Designing a nanobody against the bacterial RNA-binding protein KhpA

At the start of a β-strand in KhpA sits a glutamate, flanked by a phenylalanine and an isoleucine. It belongs to an acidic site that spans this strand and a neighbouring helix.

The target sequence is MADQVEDIVSLVESVVVPLIDYPDEFEIVGNETDGTLLVEMRVNPEDAGKVIGRQGRVIKAIRTLARAAASRANMHVEVELLD

The starting nanobody is QVQLVESGGGLVQAGGSLRLSCAVSGRTSIILVMGWFRQAPGKEREFVAGISLVGGGTYVADSAKGRFTISRDNAKNSVYLQMDSLKPEDTALYYCAASQRYSLRRISKTEGYDYWGQGTQVTVSS

In silico complex, binder last:
């Protein structure tokens, strides 16, 4: 049970870190309320475009994977990249 | 809320061993990092060891490297600090700490941690 947030956050981290040039500046937080998990992350500003991707395609893919994983845990997830 | 309860402290002779435990309760699902800190009288709280629950990485302060090992129970509600080859300078109040944030830059910093236990005393006699 405690692993569900950990697993979703680990999935997001495992996708994002290989895309960025400054992994030491990666930060991620998960906050769960009423079955909704808000995943918020920060990266070096020079890496933000790599995580978003053209027309938002990369961040949309990350959200899709996170939602699939959260569904197995009966959770709703929102993934946000913070400025 | 998250609650942390340390145990396993005590009096031990130099060269001896102790194993500290930190039991985590409450909203444990949001915790991504656990750490151990210590504070001797009149000194600042200093980092001893940390473990990331994201990816399982462990981190040990230079003063404890090779002597202390941090580990996690598969139940994921407890973290342990195995302390070997203890020295009198290891005497301190040992705190368990937990964070909702995974950040490599902050794992060794007190401000990187949201929740703290009350501490367990370790006293190493010569």

Residues are numbered sequentially along each chain, not by an antibody scheme. All structures and binding outcomes here come from computation, and none has been measured.

That glutamate is target E27. In the starting model, the binder's CDR3 meets it and the adjoining residues, CDR1 reaches the far end of the strand at N31 and E32, and CDR2 lies against the helix at S10 and E13. Framework residues R72 and K76 pair with target E6 and D3. Each variant is made from the best design so far, the incumbent, and compared with it. Mutations always refer to the binder.

When V54A/G55Y is introduced, predicted binding is greatly weakened. In CDR2, V54 rests against target S10 and E13, while G55 grazes S10. The variant cannot be placed reliably, so its new contacts are unknown. Alanine offers less surface and tyrosine may crowd the helix, but the effects cannot be separated.

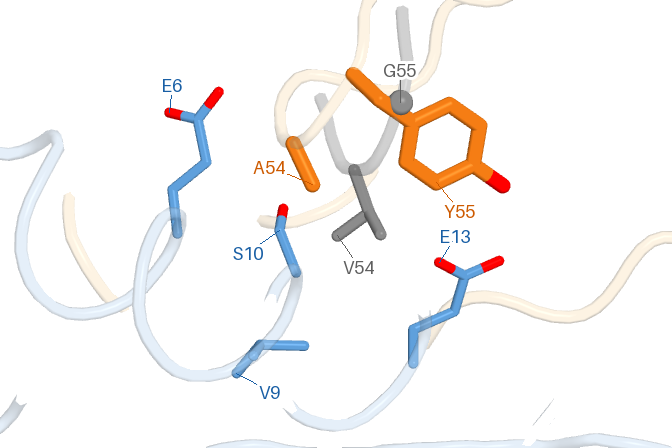
V54A/G55Y is overlaid on the earlier pose near target V9, S10 and E13, with old side chains gray, new ones orange and target residues blue. Here and below, any dashes link polar atoms that lie close in one sampled model; the discussion ignores those that don't recur across predictions.

The S29N/S103N variant is computed to be highly detrimental. S29 in CDR1 lightly touches target A2 and V5, and S103 in CDR3 lies against target E27. Asparagine keeps both positions polar but needs more room, which may be unavailable. No dependable pose emerges to confirm this.

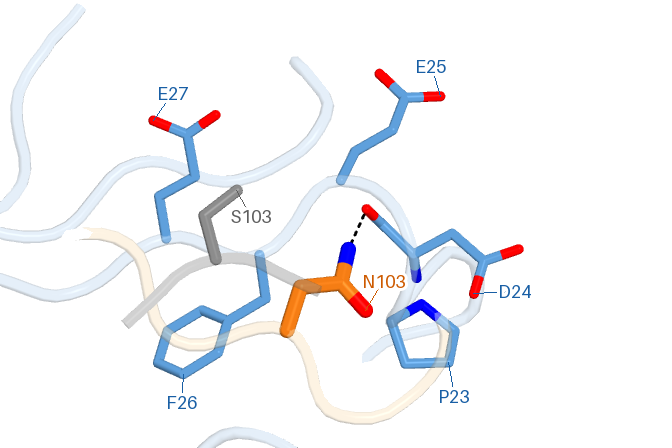
S103N is shown near target E25, F26 and E27.

For Q100R/S103R, the prediction is much poorer binding. Q100 in CDR3 skims the target strand from I28 to N31, and S103 sits against target E27. Arginines might seem suited to an acidic surface, yet the model finds no convincing complex. Added positive charge presumably cannot help unless the long side chains fit.

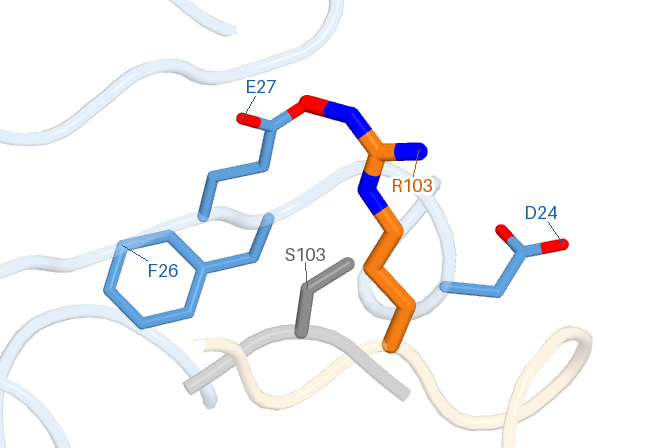
S103R is shown near target D24, F26 and E27.

Variant R27Q/L32V has far lower predicted affinity than the incumbent. Both positions are in CDR1, where R27 hydrogen-bonds to target N31 and the backbone of E32, and L32 covers target V9. Each replacement is shorter and may fall short of its partner, although the uncertain pose leaves this an inference.

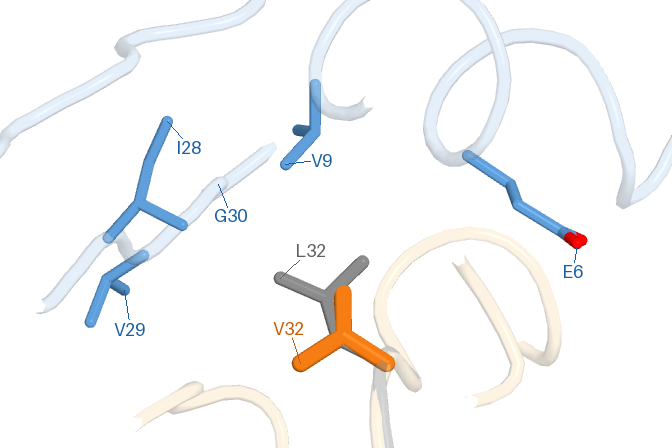
L32V is overlaid on the earlier pose near target V9, I28 and V29.

Evaluated next, I30G/R105F badly hurts modelled binding. I30 in CDR1 leans on target E32, and R105 in CDR3 forms a salt bridge with target E25. Glycine removes a side chain and loosens the backbone, while phenylalanine cannot pair with a carboxylate. Either could explain why no clear binding mode remains.

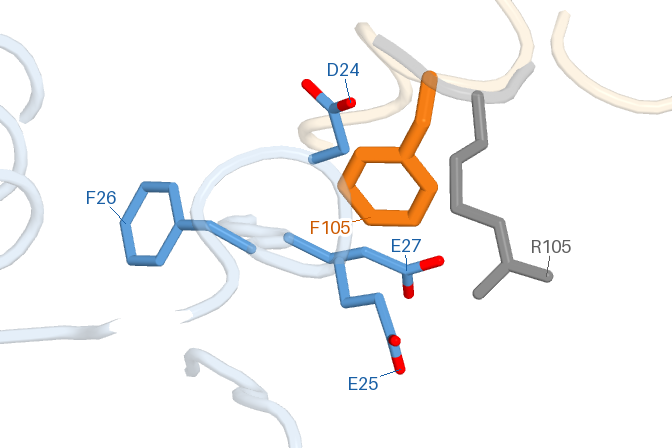
R105F is overlaid on the earlier pose near target D24, E25 and F26.

R101Y/R106V in CDR3 is predicted to strongly disfavor binding. Both arginines attend target E27, R101 through close contact and R106 through a salt bridge. The variant has no trustworthy pose, plausibly because removing both charges leaves that glutamate poorly complemented.

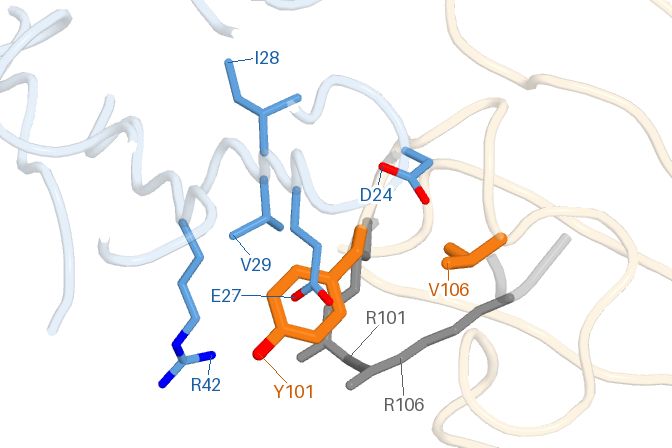
R101Y/R106V is shown near target E27, V29 and R42.

With R101P/S103A in place, computed binding weakens sharply and the binder's position becomes uncertain. Both original residues lie against target E27. Proline removes a charge and constrains the loop, and alanine removes a hydroxyl. Since larger and smaller replacements for S103 have now fared poorly, serine's particular size and polarity may matter, though it is never changed alone.

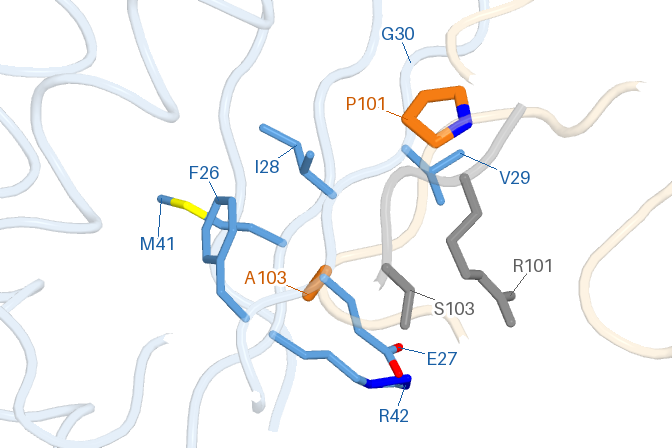
R101P/S103A is overlaid on the earlier pose near target E27, I28 and R42.

The modelled verdict on I30L/L53R is detrimental, though less severely so. I30 contacts target E32, and L53 in CDR2 only brushes target E6 and S10. Leucine changes the branching at the first position, and arginine adds length and charge at the second. The model supports no definite pose, and the old contacts do not explain the loss.

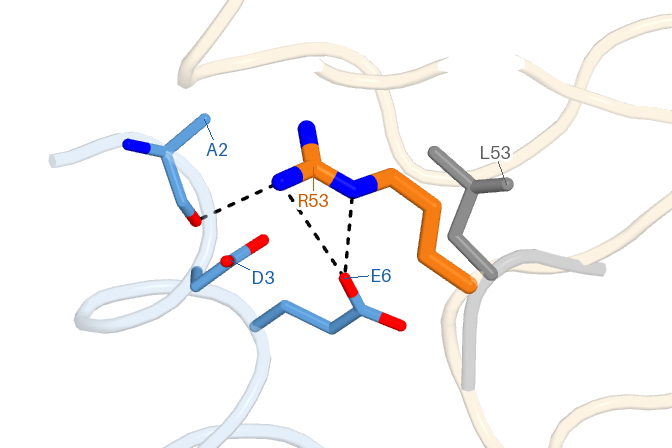
L53R is shown near target A2, D3 and E6.

I30F/Y102N gives much poorer predicted binding, with no settled placement. Y102 in CDR3 nestles against target E13, F26 and I28, and its backbone hydrogen-bonds to that of I28. Asparagine could in principle keep the backbone bond but cannot replace the ring's broad surface. Phenylalanine at binder position 30 may also be too bulky beside target E32.

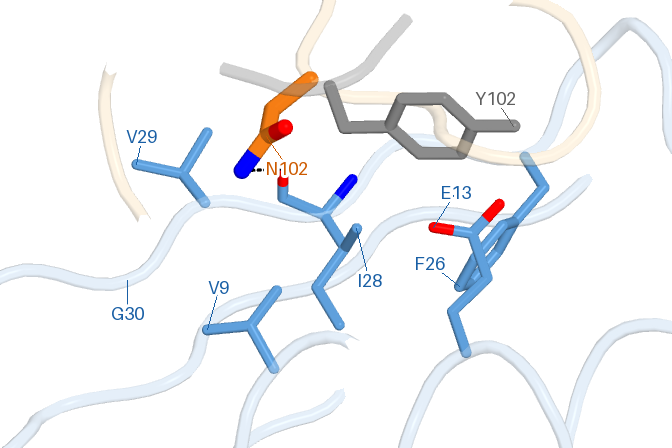
Y102N is shown near target E13, F26 and I28.

The expected affinity of L32V/Y102N is far below the incumbent's. This variant trims both the leucine over target V9 and the ring against target F26 and I28, and its pose is unresolved. Lost hydrophobic contact is a likely cause. Each mutation has also appeared in another poor variant, but neither has been isolated.

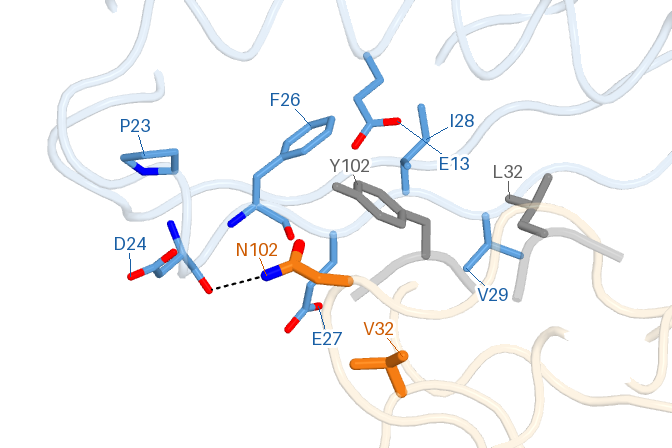
L32V/Y102N is shown near target E13, F26 and I28.

On evaluation, L32T/V54T hurts predicted binding severely. L32 and V54 present hydrocarbon to the target helix, at V9 and at S10 and E13 respectively. Threonine shortens the first and puts a hydroxyl into both. No reliable complex results, perhaps because these groups would give up water without gaining good partners.

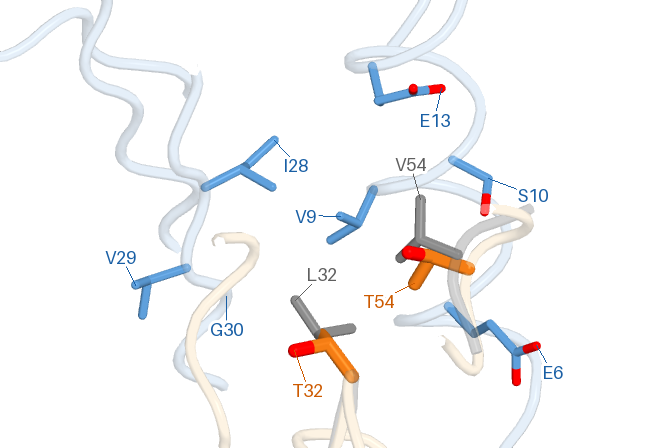
L32T/V54T is overlaid on the earlier pose near target V9, S10 and E13.

V54W/S103R is computed to disfavor binding heavily. It puts large side chains where valine meets target S10 and E13 and serine meets target E27. Crowding could explain the lack of a credible pose. Size cannot be the whole account, however, because variants with alanine or threonine at binder position 54 also fare poorly.

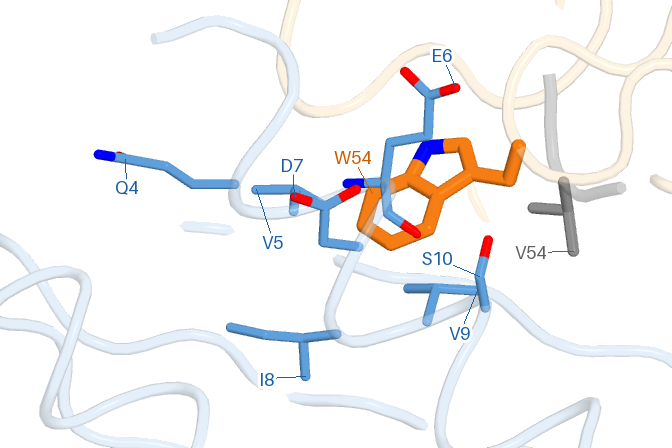
V54W is overlaid on the earlier pose near target E6, V9 and S10.

Introducing R27P/Q100S greatly weakens modelled binding and leaves the pose in doubt. Proline cannot make the side-chain hydrogen bonds that binder R27 offers target N31 and E32, and it may reshape CDR1. Serine shortens a residue that only skims the strand. The arginine is the more obvious suspect, but the pair does not prove it.

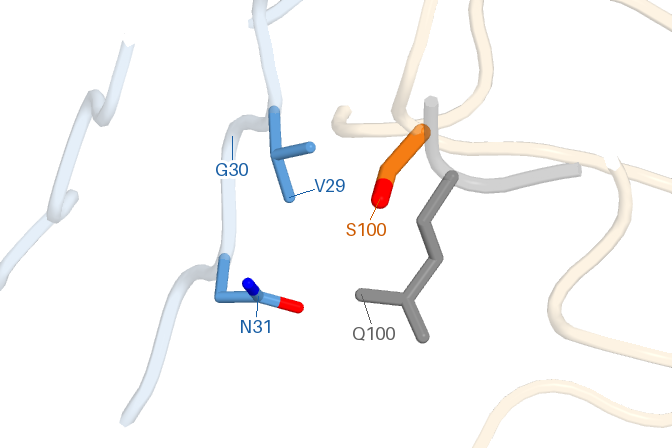
Q100S is shown near target V29, G30 and N31.

The I30S/Y102F variant is predicted to be inconsequential, so the incumbent stays. Binder S30 makes only glancing contact with target G30, N31 and E32, where isoleucine rested on E32. F102 loses the contact with target E13 but keeps those with F26 and I28, including the backbone hydrogen bond. Unless the two effects cancel, this suggests that the ring matters more than its hydroxyl and that position 30 need not be hydrophobic.

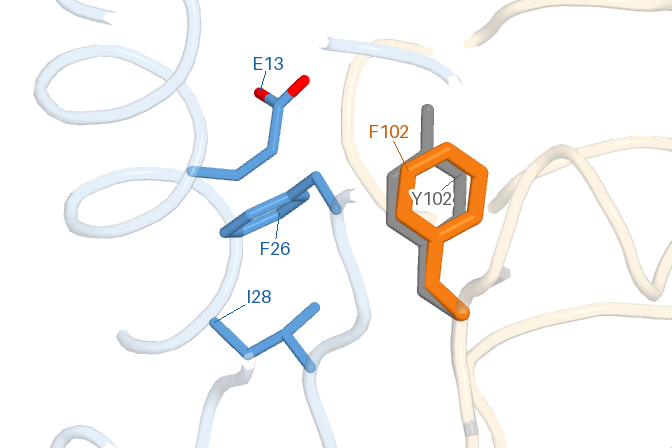
Y102F is shown near target E13, F26 and I28.

For L53A/G55N, the prediction is greatly improved binding. Previously, both positions touched the target helix only lightly. Now A53 sits against target E6, the binder backbone at both positions hydrogen-bonds to target S10, and N55 hydrogen-bonds to target E13. Binder V54 gives up its contact with S10. The smaller alanine probably lets CDR2 settle against the helix, while asparagine supplies a compact donor that the earlier tyrosine could not. Credit belongs to the pair, which is carried forward in the new incumbent.

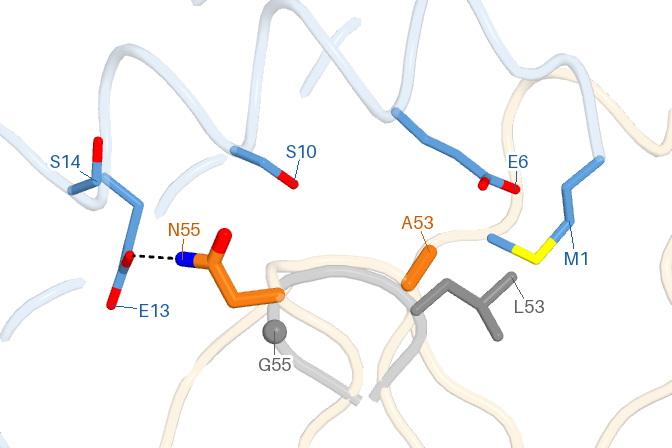
L53A/G55N is shown near target E6, S10 and E13.

Variant I30N/Q100E has higher predicted affinity than this incumbent. Binder I30 now only grazes target G30 and N31, whereas N30 lies against N31 and hydrogen-bonds both to it and to the backbone of E32. E100 skims the strand much as glutamine did, but no longer reaches N31. Binder R101 loses some close contact with target E27 and comes near the like-charged target R42, a possible cost. The asparagine's bonds are the likeliest source of the gain, although the glutamate's share is unknown. Both mutations are kept.

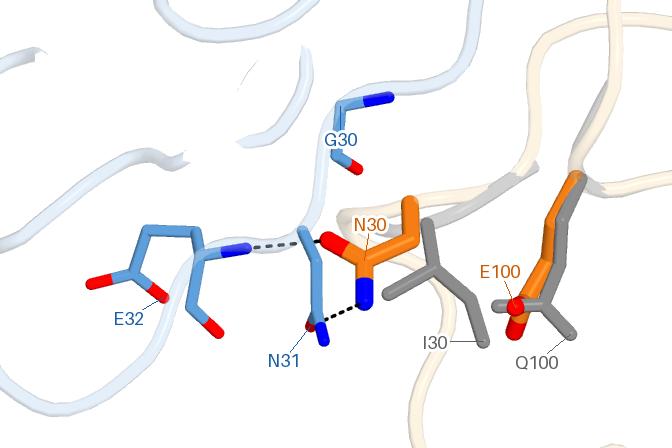
I30N/Q100E is shown near target G30, N31 and E32.

When evaluated, A53L/R106L badly hurts computed binding. A53 fits against target E6 with its backbone bonded to S10, and R106 forms a salt bridge with target E27. Restoring leucine may push CDR2 off the helix, and the second leucine removes the charge pairing. The variant cannot be positioned with assurance, and the incumbent stands.

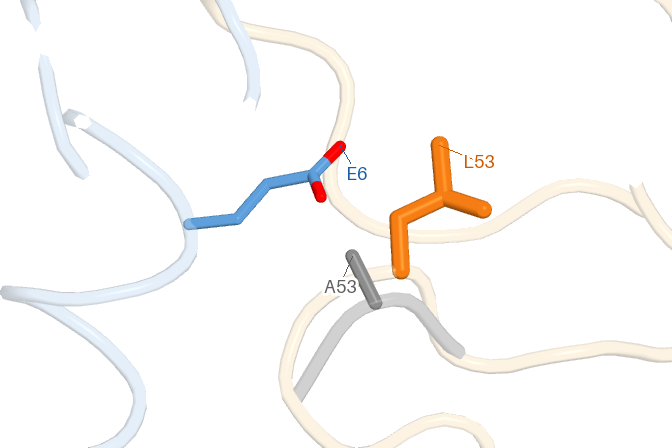
A53L is overlaid on the earlier pose near target E6.

The best design overall carries I30N/L53A/G55N/Q100E. It is predicted to bind far better than the starting nanobody, and its interface is modelled with confidence.

Its sequence is QVQLVESGGGLVQAGGSLRLSCAVSGRTSNILVMGWFRQAPGKEREFVAGISAVNGGTYVADSAKGRFTISRDNAKNSVYLQMDSLKPEDTALYYCAASERYSLRRISKTEGYDYWGQGTQVTVSS

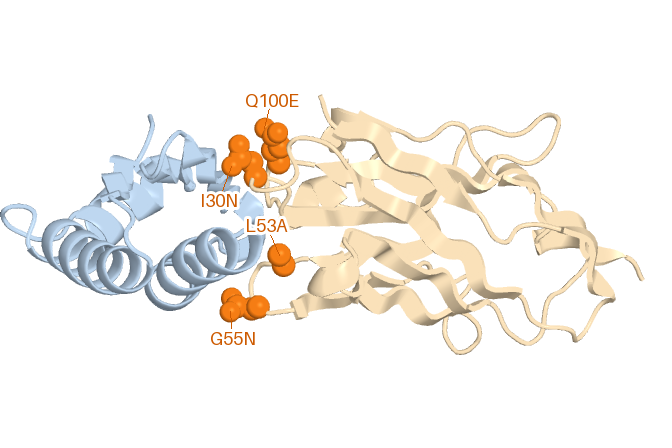
The whole final complex is shown with the target pale blue, the binder pale orange and side chains that differ from the start as orange spheres.

The predictions favor a binder that engages both strand and helix, with the caution that all mutations were tried in pairs. Around target E27, they favor arginines at binder positions 101 and 106, both forming salt bridges in the final model, and a hydrogen-bonding serine at 103. Position 102 wants an aromatic ring against target F26 and I28, with its backbone paired to I28. Leucine at 32 covers target V9 and V29, while binder R27 and N30 supply hydrogen bonds around target N31.

Along the helix, the predictions favor a compact CDR2, with alanine at 53, valine at 54 and asparagine at 55, facing target E6, S10 and E13. Framework R72 and N74 add polar contacts with target E6 and D3. The changes to avoid are bulky residues in this part of CDR2, shortening L32, losing the ring at 102, and replacing the serine or arginines around target E27. Although the site is acidic, no variant that adds an arginine improves predicted binding. The gains come with small side chains and well-placed hydrogen bonds.